How does an antibody hold a patch of small nonpolar side chains ringed by charges? This site on a putative Se/S carrier protein-like domain-containing protein from Bacillota consists mainly of a helix face and the loop after it. A binder has to cover the nonpolar surface while leaving nearby charges and backbone groups either paired or open to water.

The target sequence is: MADPMPVTDYYVLFFSHTSGMALYEFVRQRGIRVRISPAPRAATSCCGMSLLVEQRELEAVKACIEVSGIEIDKIVLLPRQIDPMRHKFC

The starting antibody Fv is: VH: EVQLVESGGGLVQPGGSLRLSCAASGFTSDIPFWHWVRQAPGKGLEWVASIFQTFGLQSYADSVKGRFTISADTSKNTAYLQMNSLRAEDTAVYYCARNDINLEVIGSGRFFEYWGQGTLVTVSS VL: DIQMTQSPSSLSASVGDRVTITCRASQSIKNNLAWYQQKPGKAPKLLIYSASTRQSGVPSRFSGSRSGTDFTLTISSLQPEDFATYYCQQRYMIKWTFGQGTKVEIK

Predicted structure:
Amino acid sequence: MADPMPVTDYYVLFFSHTSGMALYEFVRQRGIRVRISPAPRAATSCCGMSLLVEQRELEAVKACIEVSGIEIDKIVLLPRQIDPMRHKFC
Amino acid sequence: EVQLVESGGGLVQPGGSLRLSCAASGFTSDIPFWHWVRQAPGKGLEWVASIFQTFGLQSYADSVKGRFTISADTSKNTAYLQMNSLRAEDTAVYYCARNDINLEVIGSGRFFEYWGQGTLVTVSS
Amino acid sequence: DIQMTQSPSSLSASVGDRVTITCRASQSIKNNLAWYQQKPGKAPKLLIYSASTRQSGVPSRFSGSRSGTDFTLTISSLQPEDFATYYCQQRYMIKWTFGQGTKVEIK
């Protein structure tokens, strides 16, 4: 068994709630799973909204950002802040 | 030398269909982002459609949504534009375009770096 | 939707003149603006990207600048080969939008 690693996720940060919702809808309509999440405390953000992206979806989400042209602040990698068992993955 | 060569243009009646092709050659790396941009006679440039072929992600201008389909075939290094339900206002020179993308640099692909010579589509009775 | 207002629609100038062309965005697009040159019967050619970065092989007489939502293409000393139509282009949200074009005619 490989050494356990901390569960980490990518957070897409935004300058506005409008851009965050636009990207969420763009990605969701294309069958790529992301979650709306509060922006992590460790990240500097102008908007309290973020999208939580698992590593396996990251390249697809980056492609969506490029295809959509929706402005983002940045993508940050942080230890997972949300207990996945509590949210029951929609 | 990098090249984009469009083909498949021609004269078609309103309501008809036409399929455009864009063959790429001479590129030293994969460029997964393809675009179609059109120009009506004597008019300006209008973006039509884009595809990020790695994930099959398409986007369309409102004027063509539901009628046009962009696709790409990696094995042939070729992109396509299927045009259905054609209208007189679709008459234009259709350019294929590509741009370099570095997904580690978000926003790197916001301009059209490579252009083909164009192919003319005329929609007329 | 973002509207791009390009002006003037046409101009005439002499060889050696300084020429400026302006695009105004209806809202902030940061530096996400490009300029293209198109000669009659030819495909467009990228001149400037990211508002002010000159594409490789483009003469230094071409420059781009930004002030807020106003973007300017400047040709510092017009040459005979600069007879062309110039387009700005932005990318925001989902759409790629071009300005209406500016036709530059040499006197």
């Amino acid at each position: 068994m490989a050494d356990p690693m901390p569960v980490t996720d990518y957070y897409v940060l935004f300058f506005s709630h409008t851009s965050g919702m636009a990207l969420y809808e763009f990605v969701r309509q294309r069958g790529i799973r992301v979650r709306i999440s509060p922006a992590p405390r460790a990240a500097t953000s102008c908007c309290g909204m973020s999208l939580l992206v698992e590593q396996r979806e990251l390249e697809a989400v980056k492609a969506c950002i490029e295809v959509s042209g929706i402005e983002i602040d940045k993508i940050v990698l942080l230890p997972r802040q949300i207990d996945p068992m509590r949210h029951k993955f929609c | 030398e990098v090249q984009l060569v469009e083909s498949g243009g021609g004269l078609v009646q309103p309501g008809g269909s036409l399929r455009l092709s864009c063959a790429a050659s001479g590129f030293t790396s994969d460029i997964p982002f393809w675009h179609w941009v059109r120009q009506a006679p004597g008019k300006g440039l209008e973006w039509v459609a884009s595809i990020f072929q790695t994930f099959g992600l398409q986007s369309y201008a409102d004027s063509v949504k539901g009628r046009f389909t962009i696709s790409a075939d990696t094995s042939k290094n070729t992109a396509y534009l299927q045009m259905n339900s054609l209208r007189a206002e679709d008459t234009a020179v259709y350019y294929c375009a590509r741009n370099d993308i570095n997904l580690e640099v978000i926003g790197s692909g916001r301009f059209f770096e490579y252009w083909g010579q164009g192919t003319l589509v005329t929609v007329s009775s | 939707d973002i509207q791009m207002t390009q002006s003037p629609s046409s101009l005439s100038a002499s060889v050696g003149d300084r020429v400026t062309i302006t695009c105004r965005a209806s809202q902030s697009i940061k530096n996400n603006l490009a300029w293209y040159q198109q000669k009659p019967g030819k495909a467009p050619k990228l001149l400037i990207y990211s508002a002010s970065t000159r594409q490789s092989g483009v003469p230094s007489r071409f420059s781009g600048s930004r002030s807020g939502t106003d973007f300017t293409l400047t040709i510092s000393s017009l040459q005979p080969e600069d007879f062309a139509t110039y387009y700005c282009q932005q990318r925001y949200m989902i759409k790629w939008t071009f300005g209406q074009g500016t036709k530059v005619e040499i006197k």

All structures here are predicted, and every change in binding is a model's estimate from those structures rather than a measurement. Numbering is sequential along each chain. Binder residues are marked VH or VL, and unmarked residues belong to the target.

The helix presents Ala60, Ala63, Cys64 and Val67, bordered by Glu59, Lys62 and Glu66, with Phe26 and Arg30 nearby. After Ser68, a loop runs through Gly69, Ile70, Glu71 and Ile72. VH covers most of the helix, while VL meets its end and the loop. Each trial is compared with the parent, the best design so far.

What happens in trial 1, when VH Phe55Tyr adds a hydroxyl to a ring in CDR-H2? The substitution is predicted to be neutral, and the parent stays. Both rings rest against Glu59, Ala60 and Ala63, so the hydroxyl seems to be tolerated without adding anything useful.

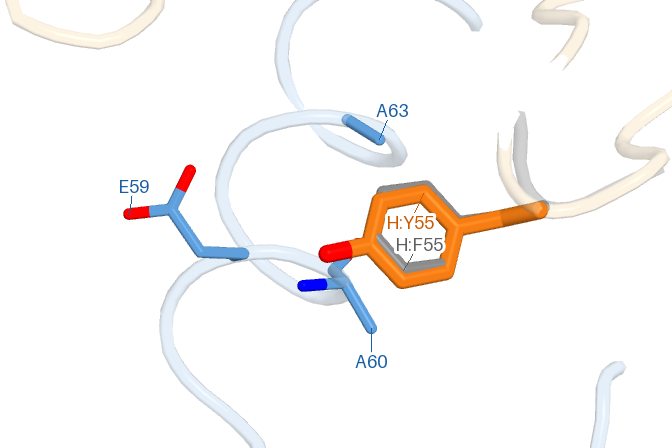
VH Phe55Tyr beside Glu59, Ala60 and Ala63, with the old side chain in gray, the new one in orange and target residues in blue. The close-ups each come from a single predicted structure, whose polar contacts are dashed; only those that persist from model to model count as bonds in the text.

How does VH Leu57Lys/Leu103Trp/Glu104Tyr fare in trial 2? Computed binding goes down sharply. In the parent, VH Leu57 of CDR-H2 lies against Arg30, Ala63, Cys64 and Val67, while in CDR-H3, VH Leu103 touches Lys62 and VH Glu104 forms a salt bridge with it. The variant cannot be placed reliably, so its contacts are unknown. Putting lysine on a nonpolar patch beside an arginine could be costly, as could losing the salt bridge.

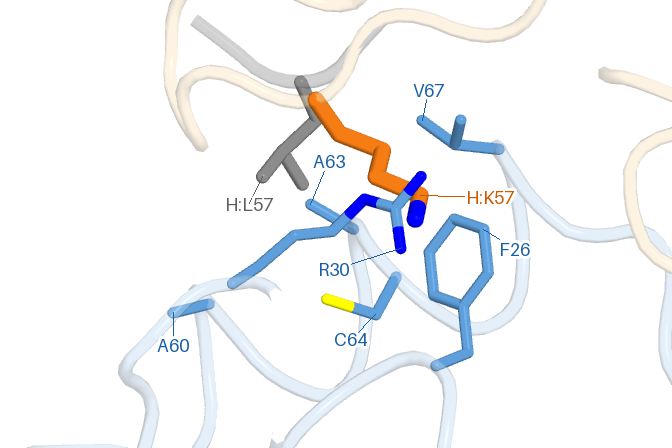
VH Leu57Lys, overlaid on the parent's pose near Arg30, Ala63, Cys64 and Val67.

What follows in trial 3 from VH Ile101Arg/Ser108Asp/Arg110Tyr with VL Tyr92Ser? Predicted binding is much weaker. These CDR-H3 and CDR-L3 residues only graze the target in the parent, the first two at Glu66 and the others along the loop. Such light contacts do not explain the loss, and the variant has no dependable pose. The substitutions may disturb the shape of the binder's own loops.

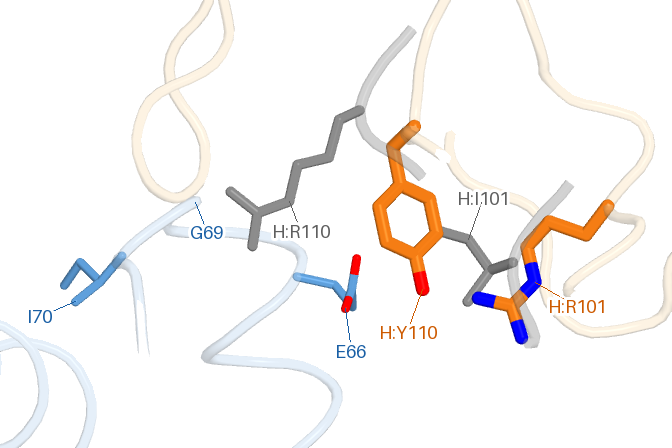
VH Ile101Arg/Arg110Tyr, overlaid on the parent's pose near Glu66, Gly69 and Ile70.

What does VL Arg91Tyr do by itself in trial 4? Predicted affinity decreases. This CDR-L3 arginine donates hydrogen bonds to the backbone of Glu66 and Val67 and leans on Gly69. Carbonyls at the end of a helix lack their usual partners, which makes a positively charged donor a natural match. The tyrosine's placement is uncertain, but its rigid, neutral ring probably cannot cap the helix in the same way.

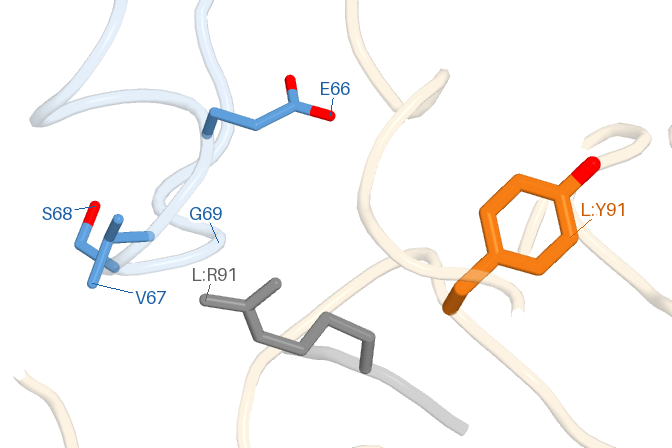
VL Arg91Tyr beside Glu66, Val67, Ser68 and Gly69.

In trial 5, how does VH Ile106Asn/Ser108Arg with VL Arg91Pro compare with the parent? It underperforms in silico. No trustworthy pose emerges, but proline cannot donate the hydrogen bonds that VL Arg91 makes, and asparagine is a polar replacement for VH Ile106, which meets the nonpolar Ile72. Either could contribute, and the effect of the new arginine near Glu66 cannot be separated from theirs.

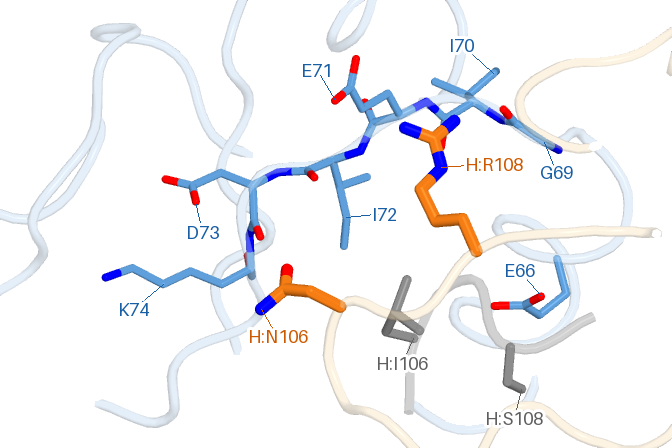
VH Ile106Asn/Ser108Arg, overlaid on the parent's pose near Glu66, Glu71 and Ile72.

Where does VH Phe55Tyr/Ser108Glu with VL Arg91Asn lead in trial 6? The combination is predicted to be strongly deleterious, and its contacts are unresolved. Since VH Phe55Tyr is neutral alone, suspicion falls on the other substitutions. Asparagine may be too short to reach the helix end, and glutamate at VH 108 would bring a negative charge close to Glu66.

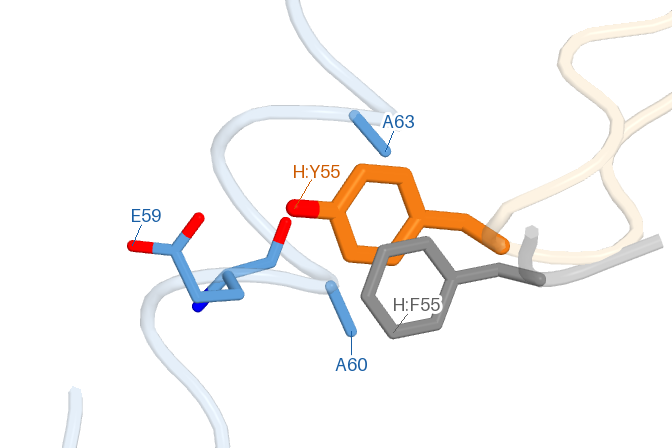
VH Phe55Tyr, overlaid on the parent's pose near Glu59, Ala60 and Ala63.

What is the effect of VH Leu57Phe/Ile106Leu with VL Arg91Asp in trial 7? Computed binding goes down a long way, with no settled pose to inspect. Both VH substitutions keep nonpolar side chains at positions facing the helix and Ile72. Aspartate, however, reverses the charge beside the backbone carbonyls of Glu66 and Val67. That is the likeliest cause, although this trial does not isolate it.

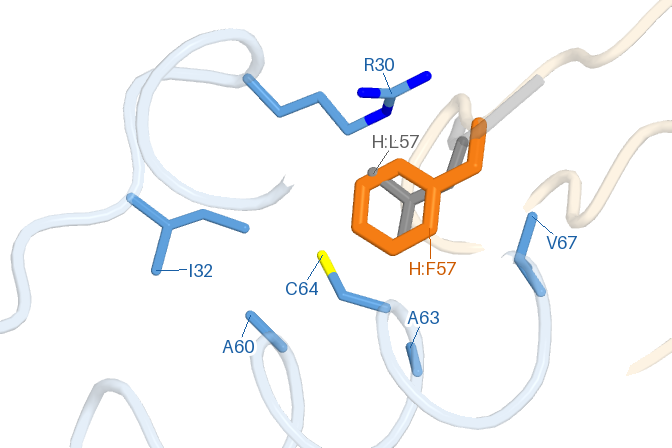
VH Leu57Phe among Arg30, Ala63, Cys64 and Val67.

How does the design respond to VL Ile94Thr in trial 8? Predicted affinity increases, and the variant becomes the parent. The CDR-L3 isoleucine touches Phe26 and Ser68 and shares a backbone hydrogen bond with Ser68. Threonine gives up those contacts, and its backbone bonds to Gly69 instead. Meanwhile, VL Met93 takes over from VL Lys30 in lying against Glu71. A smaller, more polar side chain may let CDR-L3 settle more comfortably along the target's loop.

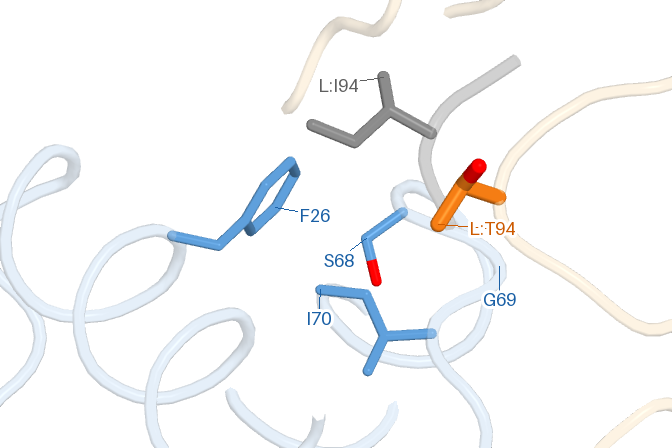
VL Ile94Thr beside Phe26, Ser68, Gly69 and Ile70.

What comes of VH Phe52Met/Leu103Arg/Ser108Asp/Arg110Thr in trial 9? It underperforms badly in silico. In the parent, the ring of VH Phe52 in CDR-H2 covers Ala63 and Val67, and VH Arg110 brushes Glu66 and Gly69. The new arrangement is uncertain, but besides removing that ring, the substitutions would place arginine near Lys62 and aspartate near Glu66. Repulsion between like charges may therefore add to a loss of fit.

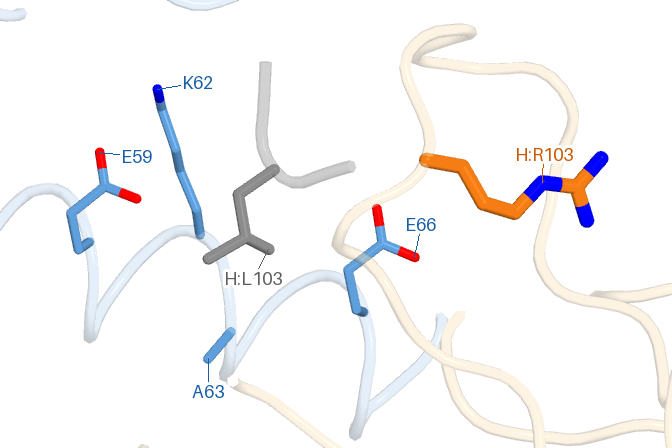
VH Leu103Arg, overlaid on the parent's pose near Glu59, Lys62, Ala63 and Glu66.

Which way does trial 10 go, with VH Glu104Asp and VL Arg91Leu/Met93Asn? Predicted binding is far weaker, and the variant's position is unclear. Aspartate keeps the charge that pairs with Lys62 but has less reach. Leucine has no side-chain donor for the helix end, and asparagine shortens the residue resting on Glu71. The missing arginine fits the earlier losses, though all the substitutions may contribute.

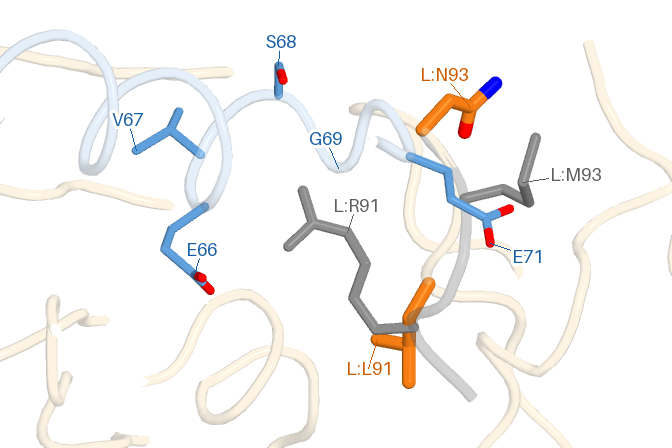
VL Arg91Leu/Met93Asn beside Glu66, Val67, Gly69 and Glu71.

What does VH Ile31Lys, in CDR-H1, change in trial 11? Computed binding stays about the same, so the substitution is not kept. Neither side chain makes a lasting contact with the target. A backbone hydrogen bond appears between VH Ser108 and Glu66, without any clear predicted benefit.

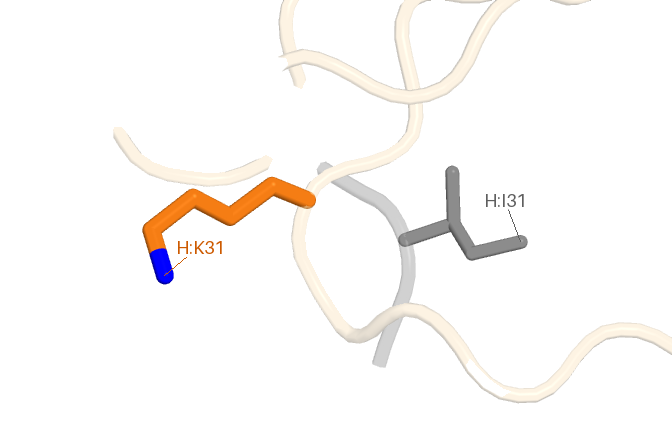
VH Ile31Lys, with no target residue close enough to be drawn.

How does trial 12 turn out, with VH Leu103Tyr/Glu104Ser/Gly107Arg and VL Arg91Asn? Predicted affinity decreases steeply. In the parent, these positions supply contact and a salt bridge at Lys62, a backbone hydrogen bond from VH Gly107 to Glu66, and the cap on the helix. Serine cannot make the salt bridge, and arginine may crowd a turn suited to glycine. Without a reliable pose, these remain possibilities, alongside the loss of VL Arg91.

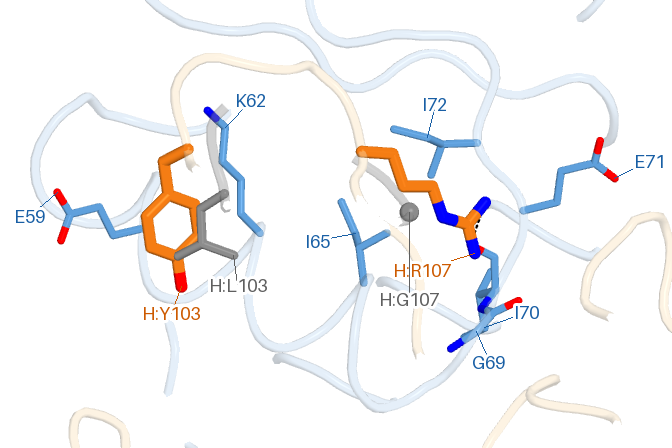
VH Leu103Tyr/Gly107Arg near Glu59, Lys62, Ile65 and Ile72.

What results from VH Phe55Leu/Leu57Pro/Gly107Arg with VL Thr94Arg in trial 13? The set is predicted to be highly deleterious, and the new contacts cannot be established. Proline restricts the backbone and could distort CDR-H2 where it covers Ala63, Cys64 and Val67, just as the ring at VH 55 is removed. The arginines replace small residues whose backbones bond to Glu66 and Gly69, so their bulk may prevent a close approach.

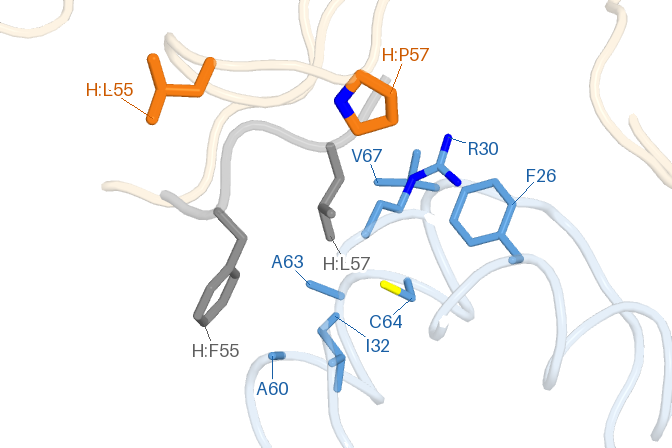
VH Phe55Leu/Leu57Pro near Phe26, Arg30, Ala63, Cys64 and Val67.

How does VH Phe33Met/Leu103Asp/Val105Ile perform in trial 14? Computed binding goes down markedly, leaving no credible pose. The parent's VH Phe33, in CDR-H1, sits against Glu66 and Val67, whereas VH Val105 only skims Glu66. Flexible methionine may cover the helix less well than a ring. Aspartate at VH 103 could in principle pair with Lys62, but it removes nonpolar surface and has Glu59 and Glu66 for neighbors.

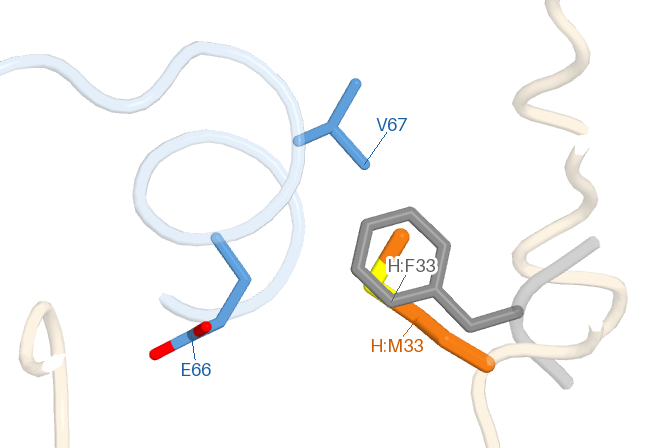
VH Phe33Met beside Glu66 and Val67.

What happens with VH Leu57Phe/Ile101Leu and VL Met93Leu in trial 15? This variant outperforms the parent in silico and replaces it. VH Phe57 keeps the contact with Val67 and reaches Phe26, leaving Arg30, Ala63 and Cys64. VH Leu101 lies against Glu66, as the isoleucine does in the parent, and VL 93 shifts from Glu71 to Ile70. Elsewhere, VH Phe55 trades Glu59 for Arg30, VH Leu103 gains Glu59 and Ala63, and VL Tyr92 loses its contact and hydrogen bond with Glu71.

Better matching of nonpolar surfaces is a plausible reason, though no single substitution can take the credit. VH Leu57Phe also appears in trial 7, which suggests that the loss there comes from its companions or from the different parent.

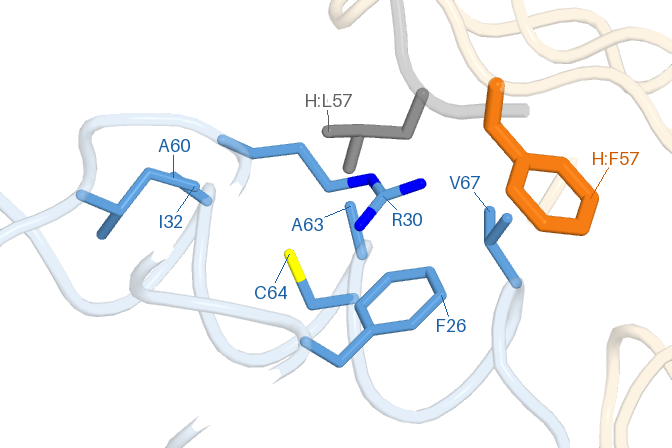
VH Leu57Phe among Phe26, Arg30, Ala63, Cys64 and Val67.

What is the outcome of VH Ile31Lys/Phe52Tyr/Phe55Val with VL Asn32Ser in trial 16? Predicted binding is stronger, and all the substitutions are carried forward. VH Lys31 forms a salt bridge with Glu59, where isoleucine has no stable contact. VH Tyr52 keeps a ring over Ala63 and Val67. VH Val55 touches only Cys64, whereas the parent's phenylalanine also reaches Phe26, Arg30, Ala63 and Val67. VL 32, in CDR-L1, has no persistent contact in either form.

Elsewhere, VL Arg91 settles against Val67 and VL Thr94 against Ser68, while VH Arg110 no longer lies against Gly69, nor VL Lys30 against Glu71. The new salt bridge is a tempting explanation, but VH Ile31Lys alone is neutral in trial 11. Any benefit from it probably depends on the surrounding substitutions.

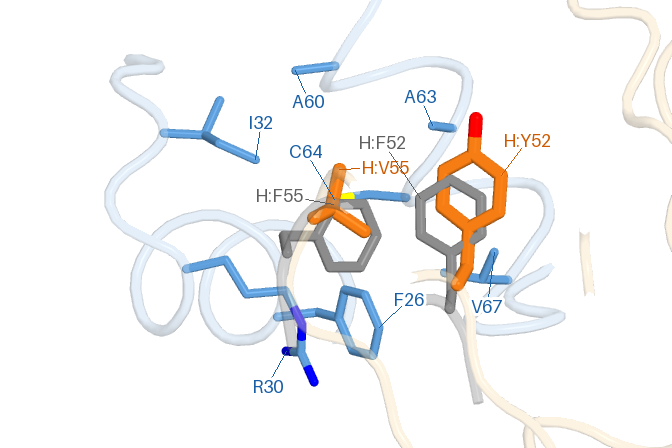
VH Phe52Tyr/Phe55Val near Phe26, Arg30, Ala63, Cys64 and Val67.

The design from trial 16 is the best overall. Its predicted binding is far stronger than that of the starting Fv, and its interface is modelled with moderate confidence.

Its sequence is: VH: EVQLVESGGGLVQPGGSLRLSCAASGFTSDKPFWHWVRQAPGKGLEWVASIYQTVGFQSYADSVKGRFTISADTSKNTAYLQMNSLRAEDTAVYYCARNDLNLEVIGSGRFFEYWGQGTLVTVSS VL: DIQMTQSPSSLSASVGDRVTITCRASQSIKNSLAWYQQKPGKAPKLLIYSASTRQSGVPSRFSGSRSGTDFTLTISSLQPEDFATYYCQQRYLTKWTFGQGTKVEIK

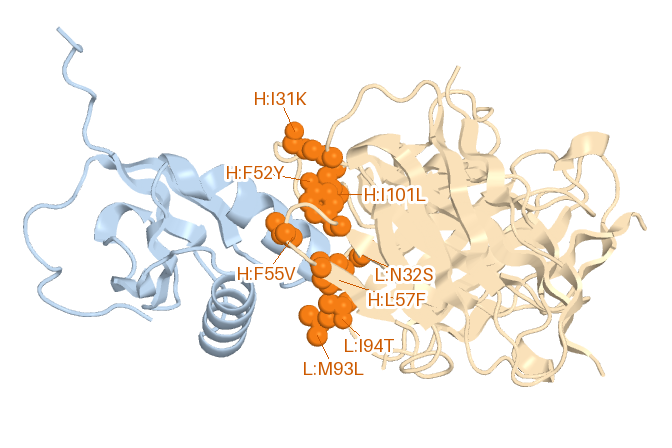
The whole final complex, with the target in pale blue, the binder in pale orange and side chains that differ from the start as orange spheres.

The predictions favor a nonpolar cover for the helix, with aromatic rings at VH 33, 52 and 57 gathered around Val67 and the last also reaching Phe26. Aliphatic side chains extend that cover: VH Leu101 and VH Leu103 along the helix, VH Ile106 at Ile72 and VL Leu93 at Ile70. VH 55 is more permissive, accepting phenylalanine, tyrosine or, in combination, valine.

At the helix end, the predictions favor arginine at VL 91 to bond with the backbone, and threonine over isoleucine at VL 94. Both preferences rest on single substitutions, which makes them the clearest lessons. The small VH Gly107 and VH Ser108 provide backbone hydrogen bonds to Glu66, and complementary charges line the rim, pairing VH Lys31 with Glu59, VH Glu104 with Lys62 and VL Lys30 with Glu71.

The main thing to avoid is replacing VL Arg91, since predicted binding weakens in every variant that does so. Lysine or proline at VH 57, charged or aromatic residues at VH 103, replacement of VH Glu104, arginine at VH 107 and charges at VH 108 also look unfavorable, although that evidence comes only from combined substitutions.